The binder covers a patch of strands and loops, edged by short helical stretches, on a DUF35 domain-containing protein from unclassified Candidatus Rokubacteria. This surface mixes aromatic, aliphatic and proline side chains with polar and charged ones.

Target sequence: MSPEPAAGGHVVDFVPVLFPPENLKGLGRYVSVLVKLDTGCQAFGVFRGDPERLRVGTRMVVAHVDAEPDVPFFDVA

The starting binder is an antibody Fv: VH: QVQLQQSGPGLVKPSGTLSLTCAVSGASIDDATYWSWVRQSPGRGLEWIGGIVFGRYTRYSPSLKSRVTMSVDQPKNQFSLHLTSVTAADTAVYYCARATESTYYWGQGTLVTVSS VL: DIQLTQSPSSLSVSVGDRVTITCRASQAIFYHLAWYQQKPGKAPKLLLYAASELQSGVPSRFSGSGSGTDFTLTISSLQPEDFATYYCQHLFLSSFFGGGTKVEIK

In silico complex, binder last:
């Protein structure tokens, strides 16, 4: 029932992940982002870039969706 | 070891301003981590007041945002809470807190009483 | 803003009981939920993070489950030191606590 990833959206909120769940511990340091997609829906995803590039309103694009872990990755547009 | 030491007056008059400071040792206040103030009134639960993410993005509880500011004093490695126009409802134990990749640190707590 | 609703607000239980506490978020928060234990006069103590991950030094009788909006803290066999108040918290830019659940003897 998941919508297809939109081309992009804007950061609504983000947090450096301090306590990753077991299935994401292999990513190393990352930022969990909440993105309001252009479709109007919100989606959580992973941003692995420099957290200094993020603020509320930052334009994001879907970079890819990994099969393992199965999460969307966002990058700065 | 990171330590958070709170300071500030324990008694504030109604309509005055509550001001507390959290001094940080063992880490830089500029770390890309999460800094916050939390309070707990007598017989009530924990209430998040506000926080600073990545040392620069400040967010406040919607119920308090018209009366609260938080600030960072980088030279002193401190962050502070200011709450204006206080009433008896603001009487609480106030905590500062810091979260990092593997640990969560709380200040010692400061009871602030709002009374004439 | 994301509201957290804990239930029940209090429990009267006996040593050895299985205790279940729930936390519901007003919108999906993925795994971004922590559980805390607080005893009178003390700062809260982190028990679980990322919904289900046990903090170092916390006994294995504590467990957590859930993702999305509905989260559960379970104490499999309550011990005398577990009488306390428990809080859920989501950690994002706007970090909110649930209203707490007081677990008291009998």
């Amino acid at each position: 029932m998941s919508p297809e990833p939109a081309a992009g959206g804007h950061v609504v909120d983000f947090v450096p992940v301090l306590f990753p769940p077991e299935n994401l511990k292999g990513l190393g340091r990352y930022v969990s982002v909440l993105v309001k997609l252009d479709t109007g829906c919100q989606a959580f995803g992973v941003f692995r870039g420099d957290p200094e590039r993020l603020r509320v309103g930052t334009r994001m694009v879907v970079a890819h969706v990994d099969a393992e872990p199965d999460v969307p990755f966002f990058d700065v547009a | 070891q990171v330590q958070l030491q709170q300071s500030g007056p324990g008694l504030v008059k109604p309509s005055g301003t509550l001001s507390l400071t959290c001094a940080v040792s063992g880490a830089s206040i500029d770390d890309a981590t999460y800094w916050s103030w939390v309070r707990q009134s007598p017989g009530r639960g924990l209430e998040w007041i506000g926080g600073i993410v990545f040392g620069r993005y400040t967010r406040y509880s919607p119920s308090l945002k018209s009366r609260v500011t938080m600030s960072v004093d980088q030279p002193k490695n401190q962050f502070s809470l200011h709450l204006t126009s206080v009433t008896a409802a603001d009487t609480a134990v106030y905590y500062c807190a810091r979260a990092t990749e593997s640990t969560y640190y709380w200040g010692q707590g400061t009871l602030v009483t709002v009374s004439s | 803003d994301i509201q957290l609703t804990q239930s029940p607000s209090s429990l009267s239980v006996s040593v050895g009981d299985r205790v279940t506490i729930t936390c519901r978020a007003s919108q999906a928060i993925f795994y971004h939920l922590a559980w805390y234990q607080q005893k009178p006069g003390k700062a809260p103590k982190l028990l679980l993070y990322a919904a289900s991950e046990l903090q170092s030094g916390v006994p294995s009788r504590f467990s957590g489950s859930g993702s999305g909006t509905d989260f559960t803290l379970t104490i499999s066999s309550l011990q005398p030191e577990d009488f306390a108040t428990y809080y859920c918290q989501h950690l994002f830019l706007s970090s909110f606590f649930g209203g707490g659940t007081k677990v008291e003897i009998k």

All structures and outcomes here are computed, and none is measured. Binder residues carry the prefix VH or VL and are numbered sequentially along each chain; residues without a prefix belong to the target. Each round edits the template, meaning the best design so far, and is compared with it.

Round 1. VL Ala28→Pro, in CDR-L1, would impair recognition of the target. True? The starting design has no reliable placement on the target, so its contacts are unknown.

Prediction: Not true; modelled recognition stays steady. The placement remains uncertain, and the template keeps alanine.

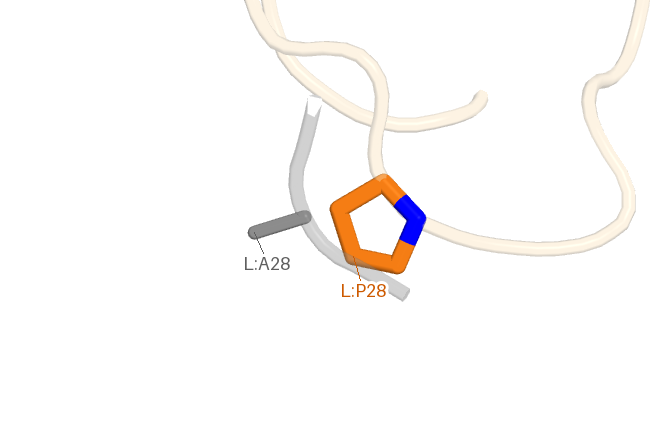
VL Ala28→Pro, with the old side chain gray and the new one orange; target residues, blue in close-ups, are too distant to appear. Each close-up shows one of several predicted models, with close polar atoms joined by dashes; the text follows the consensus of the predictions, so the two can differ.

Round 2. Does VH Glu101→Leu, at a CDR-H3 position with no assignable contacts, enhance affinity over the template?

Prediction: No, predicted affinity is diminished. The edit removes a charge, but without a trustworthy structure the cause stays open.

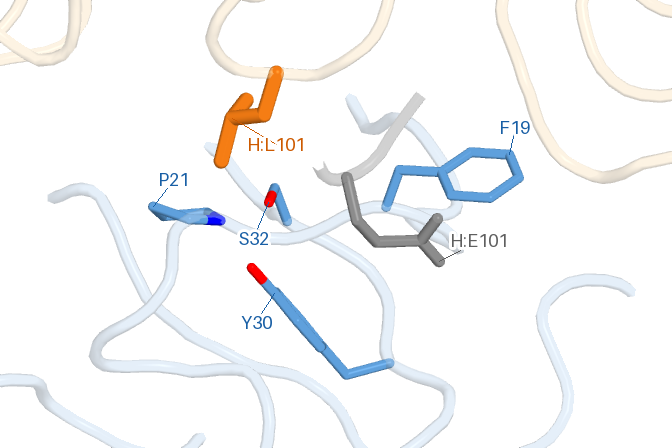
VH Glu101→Leu near target Phe19, Pro21, Tyr30 and Ser32, with the old binder overlaid on the new pose.

Round 3. Could VL Tyr49→Val, which removes a framework ring whose partners are unknown, give a tighter hold?

Prediction: No, the computed hold stays similar. The binder still finds no definite position, and tyrosine stays.

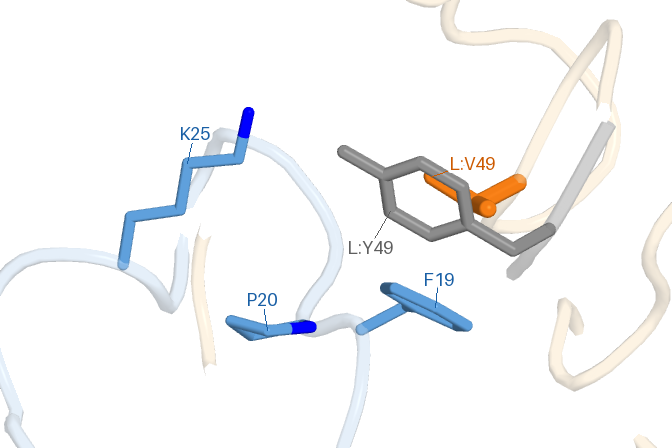
VL Tyr49→Val near target Phe19, Pro20 and Lys25.

Round 4. Is VH Thr100→Ile, in CDR-H3, favourable or unfavourable for binding? The threonine's contacts are undetermined.

Prediction: Neither; it looks neutral in the model. Trading a hydroxyl for nonpolar bulk does not settle the placement, and the template stands.

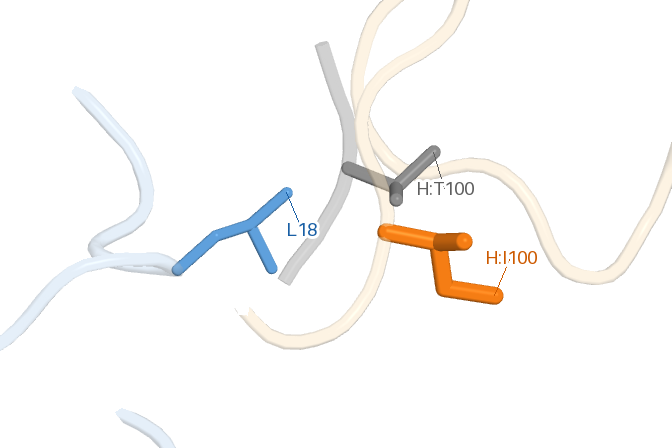
VH Thr100→Ile near target Leu18.

Round 5. Is VL Ile29→Val, which shortens a CDR-L1 residue with no established contacts, expected to keep, gain or lose binding?

Prediction: It is expected to keep it. The complex remains ill defined, and the edit is set aside.

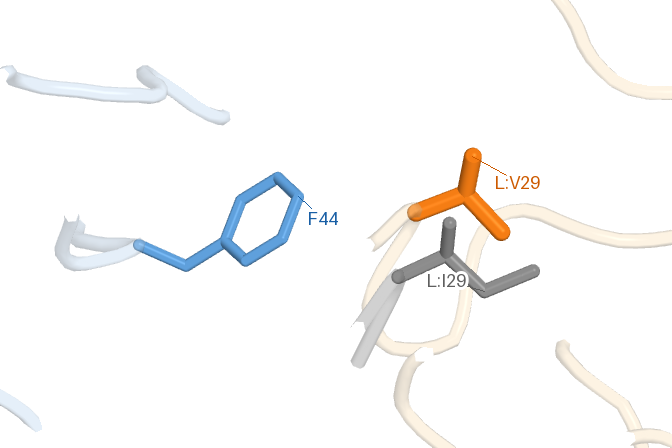
VL Ile29→Val near target Phe44.

Round 6. VL Tyr49→Phe, which strips the hydroxyl from the framework ring, would impair recognition. True? The ring's partners are still unknown.

Prediction: Not true; predicted recognition holds steady. No dependable pose emerges, and the template is unchanged.

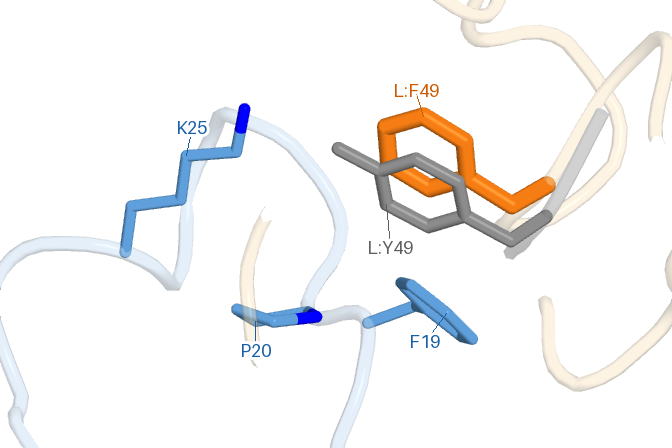
VL Tyr49→Phe near target Phe19, Pro20 and Lys25.

Round 7. Does VH Val53→Tyr, replacing a CDR-H2 valine of undetermined contacts, enhance affinity?

Prediction: Yes, modelled affinity is enhanced, and this becomes the template. The binder now takes a definite position, with the tyrosine against Pro16 and Leu18. A broad ring probably reaches nonpolar surface that valine cannot, and aromatics stack well on proline.

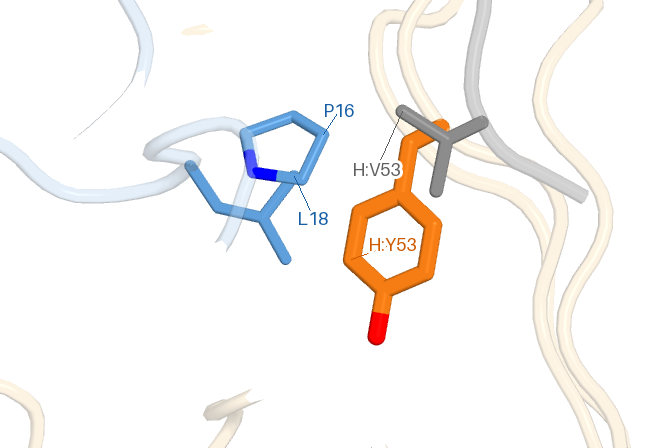
VH Val53→Tyr near target Pro16 and Leu18, with the old binder overlaid.

Round 8. VH Phe54, in CDR-H2, rests against Pro16 and Arg29. Could VH Phe54→Met tighten the hold?

Prediction: No, the computed hold is looser. Methionine touches the same residues, so the difference may lie in shape: a flat, rigid ring likely fits against proline and arginine better than a flexible chain.

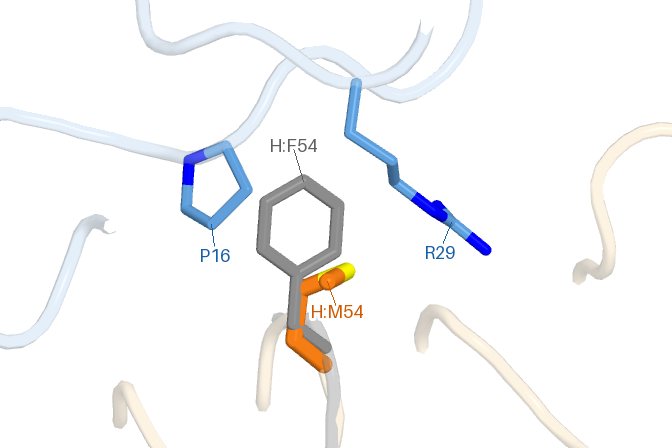
VH Phe54→Met near target Pro16 and Arg29, with the old binder overlaid.

Round 9. VL Leu93, in CDR-L3, contacts Asp13 and Phe14. Is VL Leu93→Ala favourable or unfavourable for binding?

Prediction: Strongly favourable in the model, and the edit joins the template. Alanine retains only the Asp13 contact. Leucine may have crowded this strand or shielded the aspartate from water.

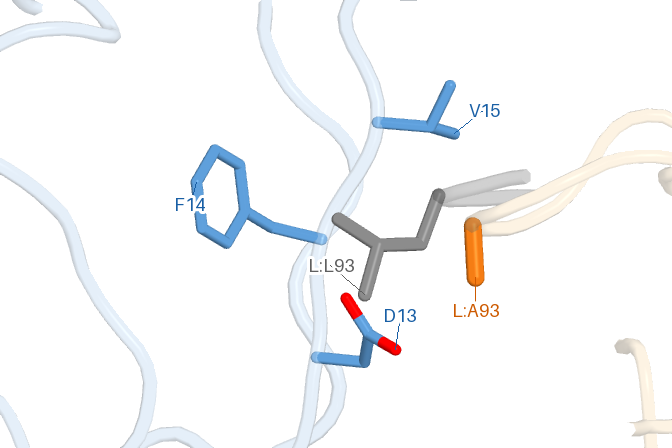
VL Leu93→Ala near target Asp13, Phe14 and Val15.

Round 10. VH Ala32, in CDR-H1, has no consistent contact with the target. Should VH Ala32→Tyr keep, gain or lose binding?

Prediction: A large loss is expected. Tyrosine reaches Arg29 and VL Leu46 meets Phe19, but VL Ala93 leaves Asp13. Changes so far from the edit suggest that the added bulk shifts the whole binder.

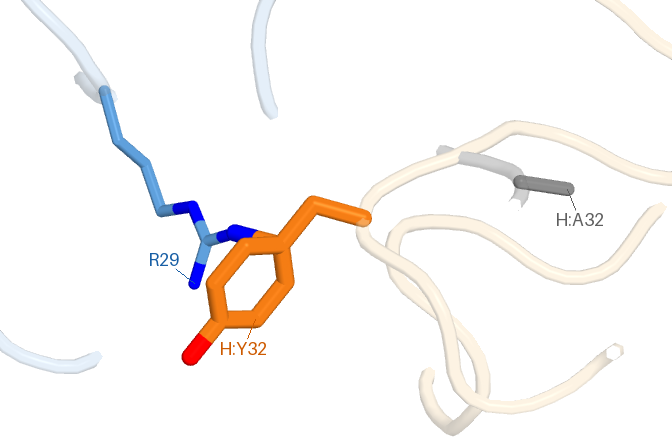
VH Ala32→Tyr near target Arg29, with the old binder overlaid.

Round 11. VH Glu101 makes no lasting target contact in this template. VH Glu101→Tyr would impair recognition. True?

Prediction: True, modelled recognition is severely impaired. Tyrosine lies against Pro20, Gly28 and Arg29, and hydrogen-bonds to the backbone of Gly28 and Arg29. Again VL Leu46 gains Phe19 while VL Ala93 loses Asp13, so the new contacts may come at the cost of overall fit. Since leucine also fares worse here, glutamate's charge or hydration may matter too.

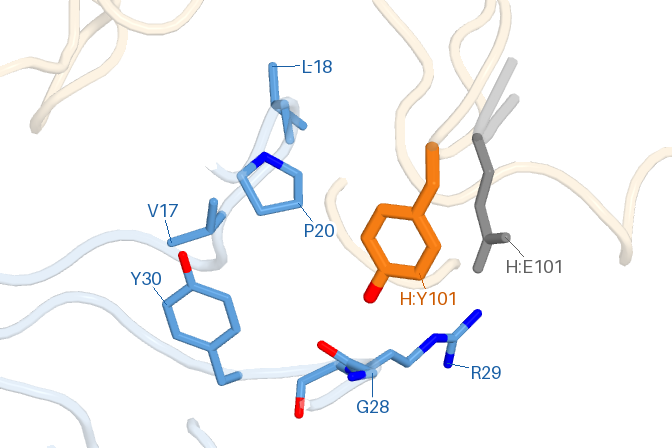
VH Glu101→Tyr near target Val17, Leu18, Pro20, Gly28, Arg29 and Tyr30.

Round 12. VH Tyr53 now covers Val15, Pro16 and Leu18. Does VH Tyr53→Met enhance affinity?

Prediction: No, predicted affinity is greatly diminished. Methionine keeps only Pro16, while VH Ala99 loses Phe19 and VL Ala93 loses Asp13. Taken with the original valine, this suggests that nonpolar character alone cannot replace the ring's breadth.

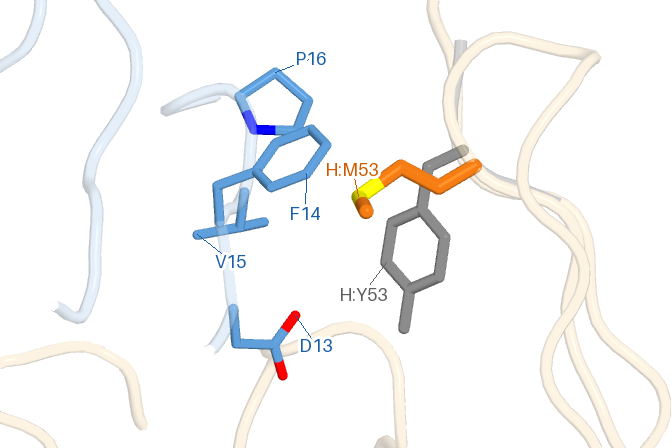
VH Tyr53→Met near target Asp13 through Pro16, with the old binder overlaid.

Round 13. VL Leu91, in CDR-L3, sits against Phe19. Could VL Leu91→Thr give a tighter hold?

Prediction: Yes, the computed hold is tighter, and the edit is carried forward. Threonine only grazes Val15, while VH Phe54 gains Val17 and VL Tyr49 stops packing against Lys25. The benefit is probably indirect, with a smaller residue letting the rest of the interface settle.

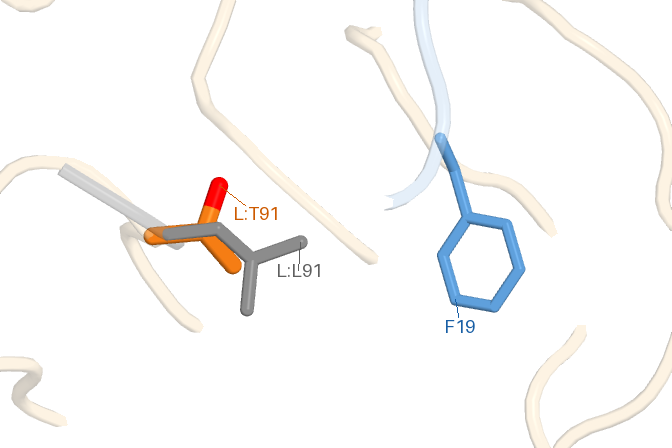
VL Leu91→Thr near target Phe19.

Round 14. VH Tyr34, in CDR-H1, leans on Leu18. Is VH Tyr34→Trp favourable or unfavourable?

Prediction: Very unfavourable for modelled binding. Tryptophan touches Val15 as well as Leu18, but VH Tyr53 loses Val15, and VH Phe54 loses Pro16 and Val17. The larger ring appears to displace its CDR-H2 neighbours.

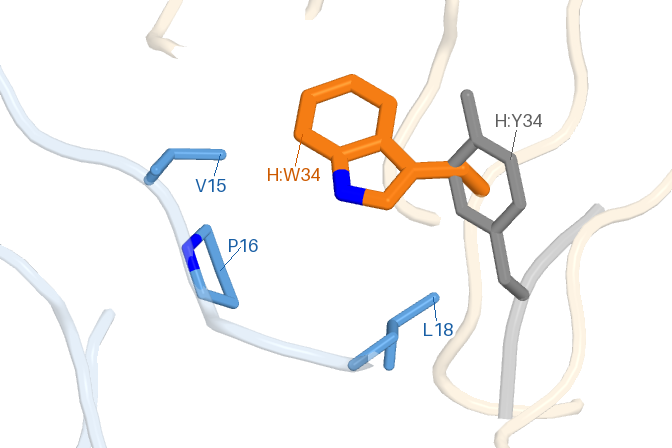
VH Tyr34→Trp near target Val15, Pro16 and Leu18.

Round 15. VL Phe92, in CDR-L3, nestles among Asp13, Phe14, Val15, Ser32, Leu34 and Phe44. Is VL Phe92→Arg expected to keep, gain or lose binding?

Prediction: It is expected to lose a great deal. Arginine forms a salt bridge with Asp13, hydrogen-bonds to Ser32 and still touches Phe44. VL Tyr49 regains its packing against Lys25, but VH Phe54 loses Val17 and Leu18, and VL Tyr31 loses Leu24. The polar bonds apparently cannot repay the loss of a ring from this largely nonpolar site.

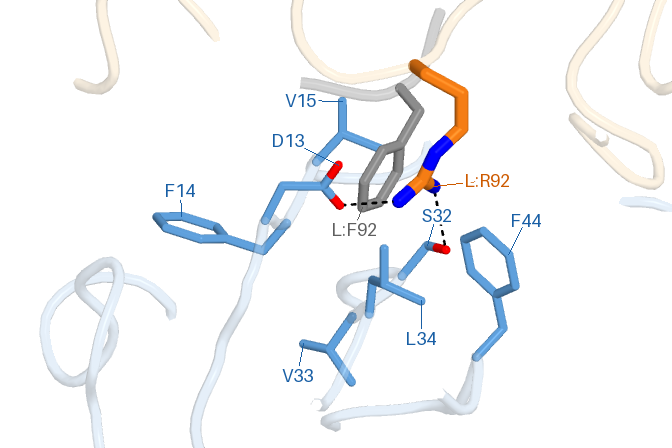
VL Phe92→Arg near target Asp13, Phe14, Val15, Ser32, Leu34 and Phe44.

Round 16. VL Ala93 touches Asp13. VL Ala93→Ile would impair recognition. True?

Prediction: True, computed recognition is impaired. Isoleucine keeps the Asp13 contact, but VH Tyr57 leaves Phe14 and Pro16 for Pro51, Glu52 and a hydrogen bond to Asp50. Both leucine and isoleucine fare worse than alanine, which suggests limited room here.

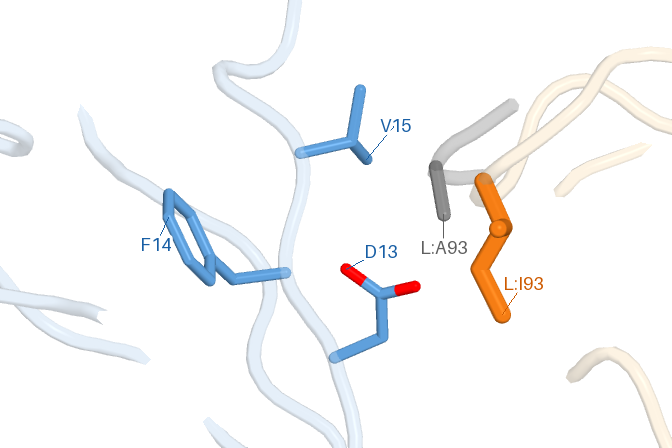
VL Ala93→Ile near target Asp13, Phe14 and Val15.

Round 17. Does VH Tyr34→Leu, replacing the CDR-H1 ring that meets Leu18, enhance affinity?

Prediction: No, predicted affinity falls sharply. Leucine still meets Leu18, but VH Phe54 loses Val17, and VH Tyr57 moves from Phe14 and Pro16 to Pro51 and Glu52. With both a larger and a smaller residue doing poorly, tyrosine seems shaped to support CDR-H2.

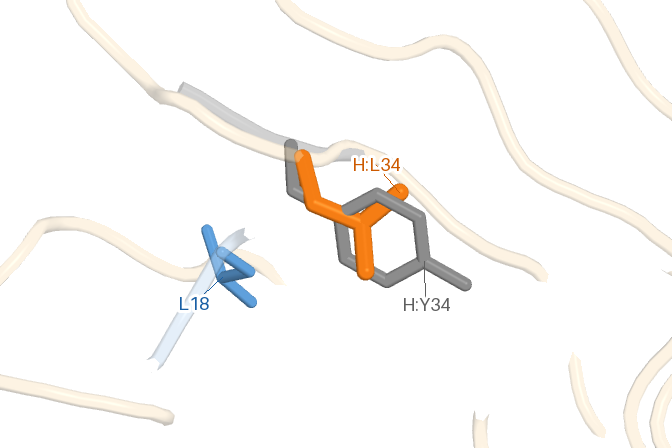
VH Tyr34→Leu near target Leu18.

Round 18. In the present template, VL Tyr49 lies against Phe19 and hydrogen-bonds to Lys25. Could VL Tyr49→Phe tighten the hold in this setting?

Prediction: No, the modelled hold stays similar, and tyrosine remains. Phenylalanine keeps the Phe19 contact and gives up the hydrogen bond, which probably adds little because water can also satisfy the lysine.

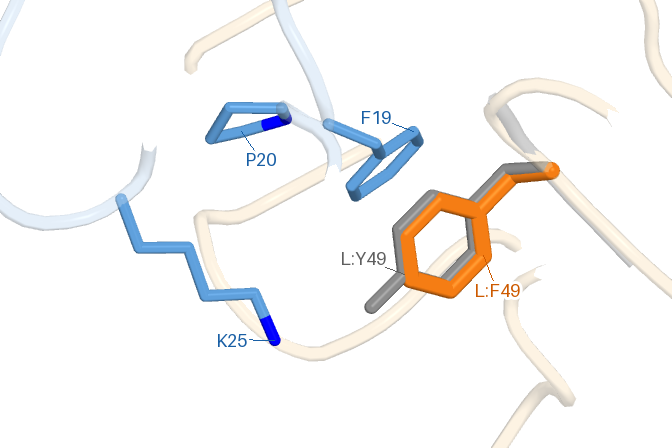
VL Tyr49→Phe near target Phe19, Pro20 and Lys25.

The best design carries VH Val53→Tyr, VL Leu93→Ala and VL Leu91→Thr. It is predicted to bind far better than the start, through a confidently modelled interface.

Final sequence: VH: QVQLQQSGPGLVKPSGTLSLTCAVSGASIDDATYWSWVRQSPGRGLEWIGGIYFGRYTRYSPSLKSRVTMSVDQPKNQFSLHLTSVTAADTAVYYCARATESTYYWGQGTLVTVSS VL: DIQLTQSPSSLSVSVGDRVTITCRASQAIFYHLAWYQQKPGKAPKLLLYAASELQSGVPSRFSGSGSGTDFTLTISSLQPEDFATYYCQHTFASSFFGGGTKVEIK

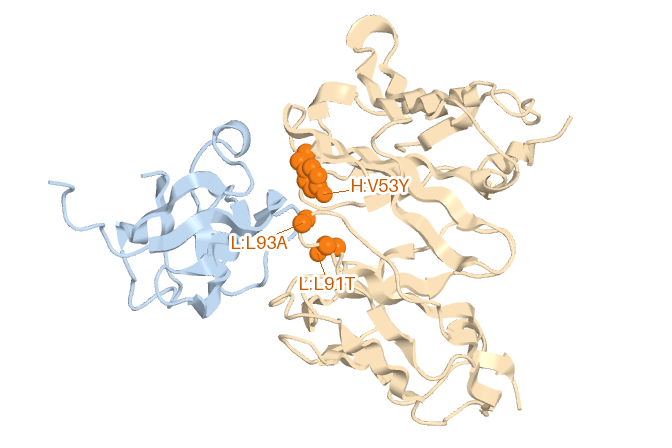
The final complex, with the target pale blue, the binder pale orange and the side chains that differ from the start as orange spheres.

The predictions favour aromatic rings along the target's nonpolar stretch from Phe14 to Phe19. VH Tyr53 and VH Phe54 cover Pro16 and Leu18, VH Tyr34 adds to Leu18, and VL Phe92 spans Phe14, Val15, Leu34 and Phe44. Every alternative tried at these positions fares worse. On either side of VL Phe92, the predictions prefer smaller residues, VL Thr91 and VL Ala93.

Other modelled contacts go untested. These include salt bridges from VH Arg56 to Asp50 and from VH Arg59 to Asp13, along with VH Tyr104 on Phe19 and VL Tyr31 on Pro21 and Leu24. The hydroxyl of VL Tyr49 looks dispensable.

The predictions argue against trading the central rings for flexible or charged chains, enlarging VH Ala32, VH Tyr34 or VL Ala93, and replacing VH Glu101 with a bulky uncharged residue. New contacts are a poor bargain here when they disturb the fit of the rest of the binder.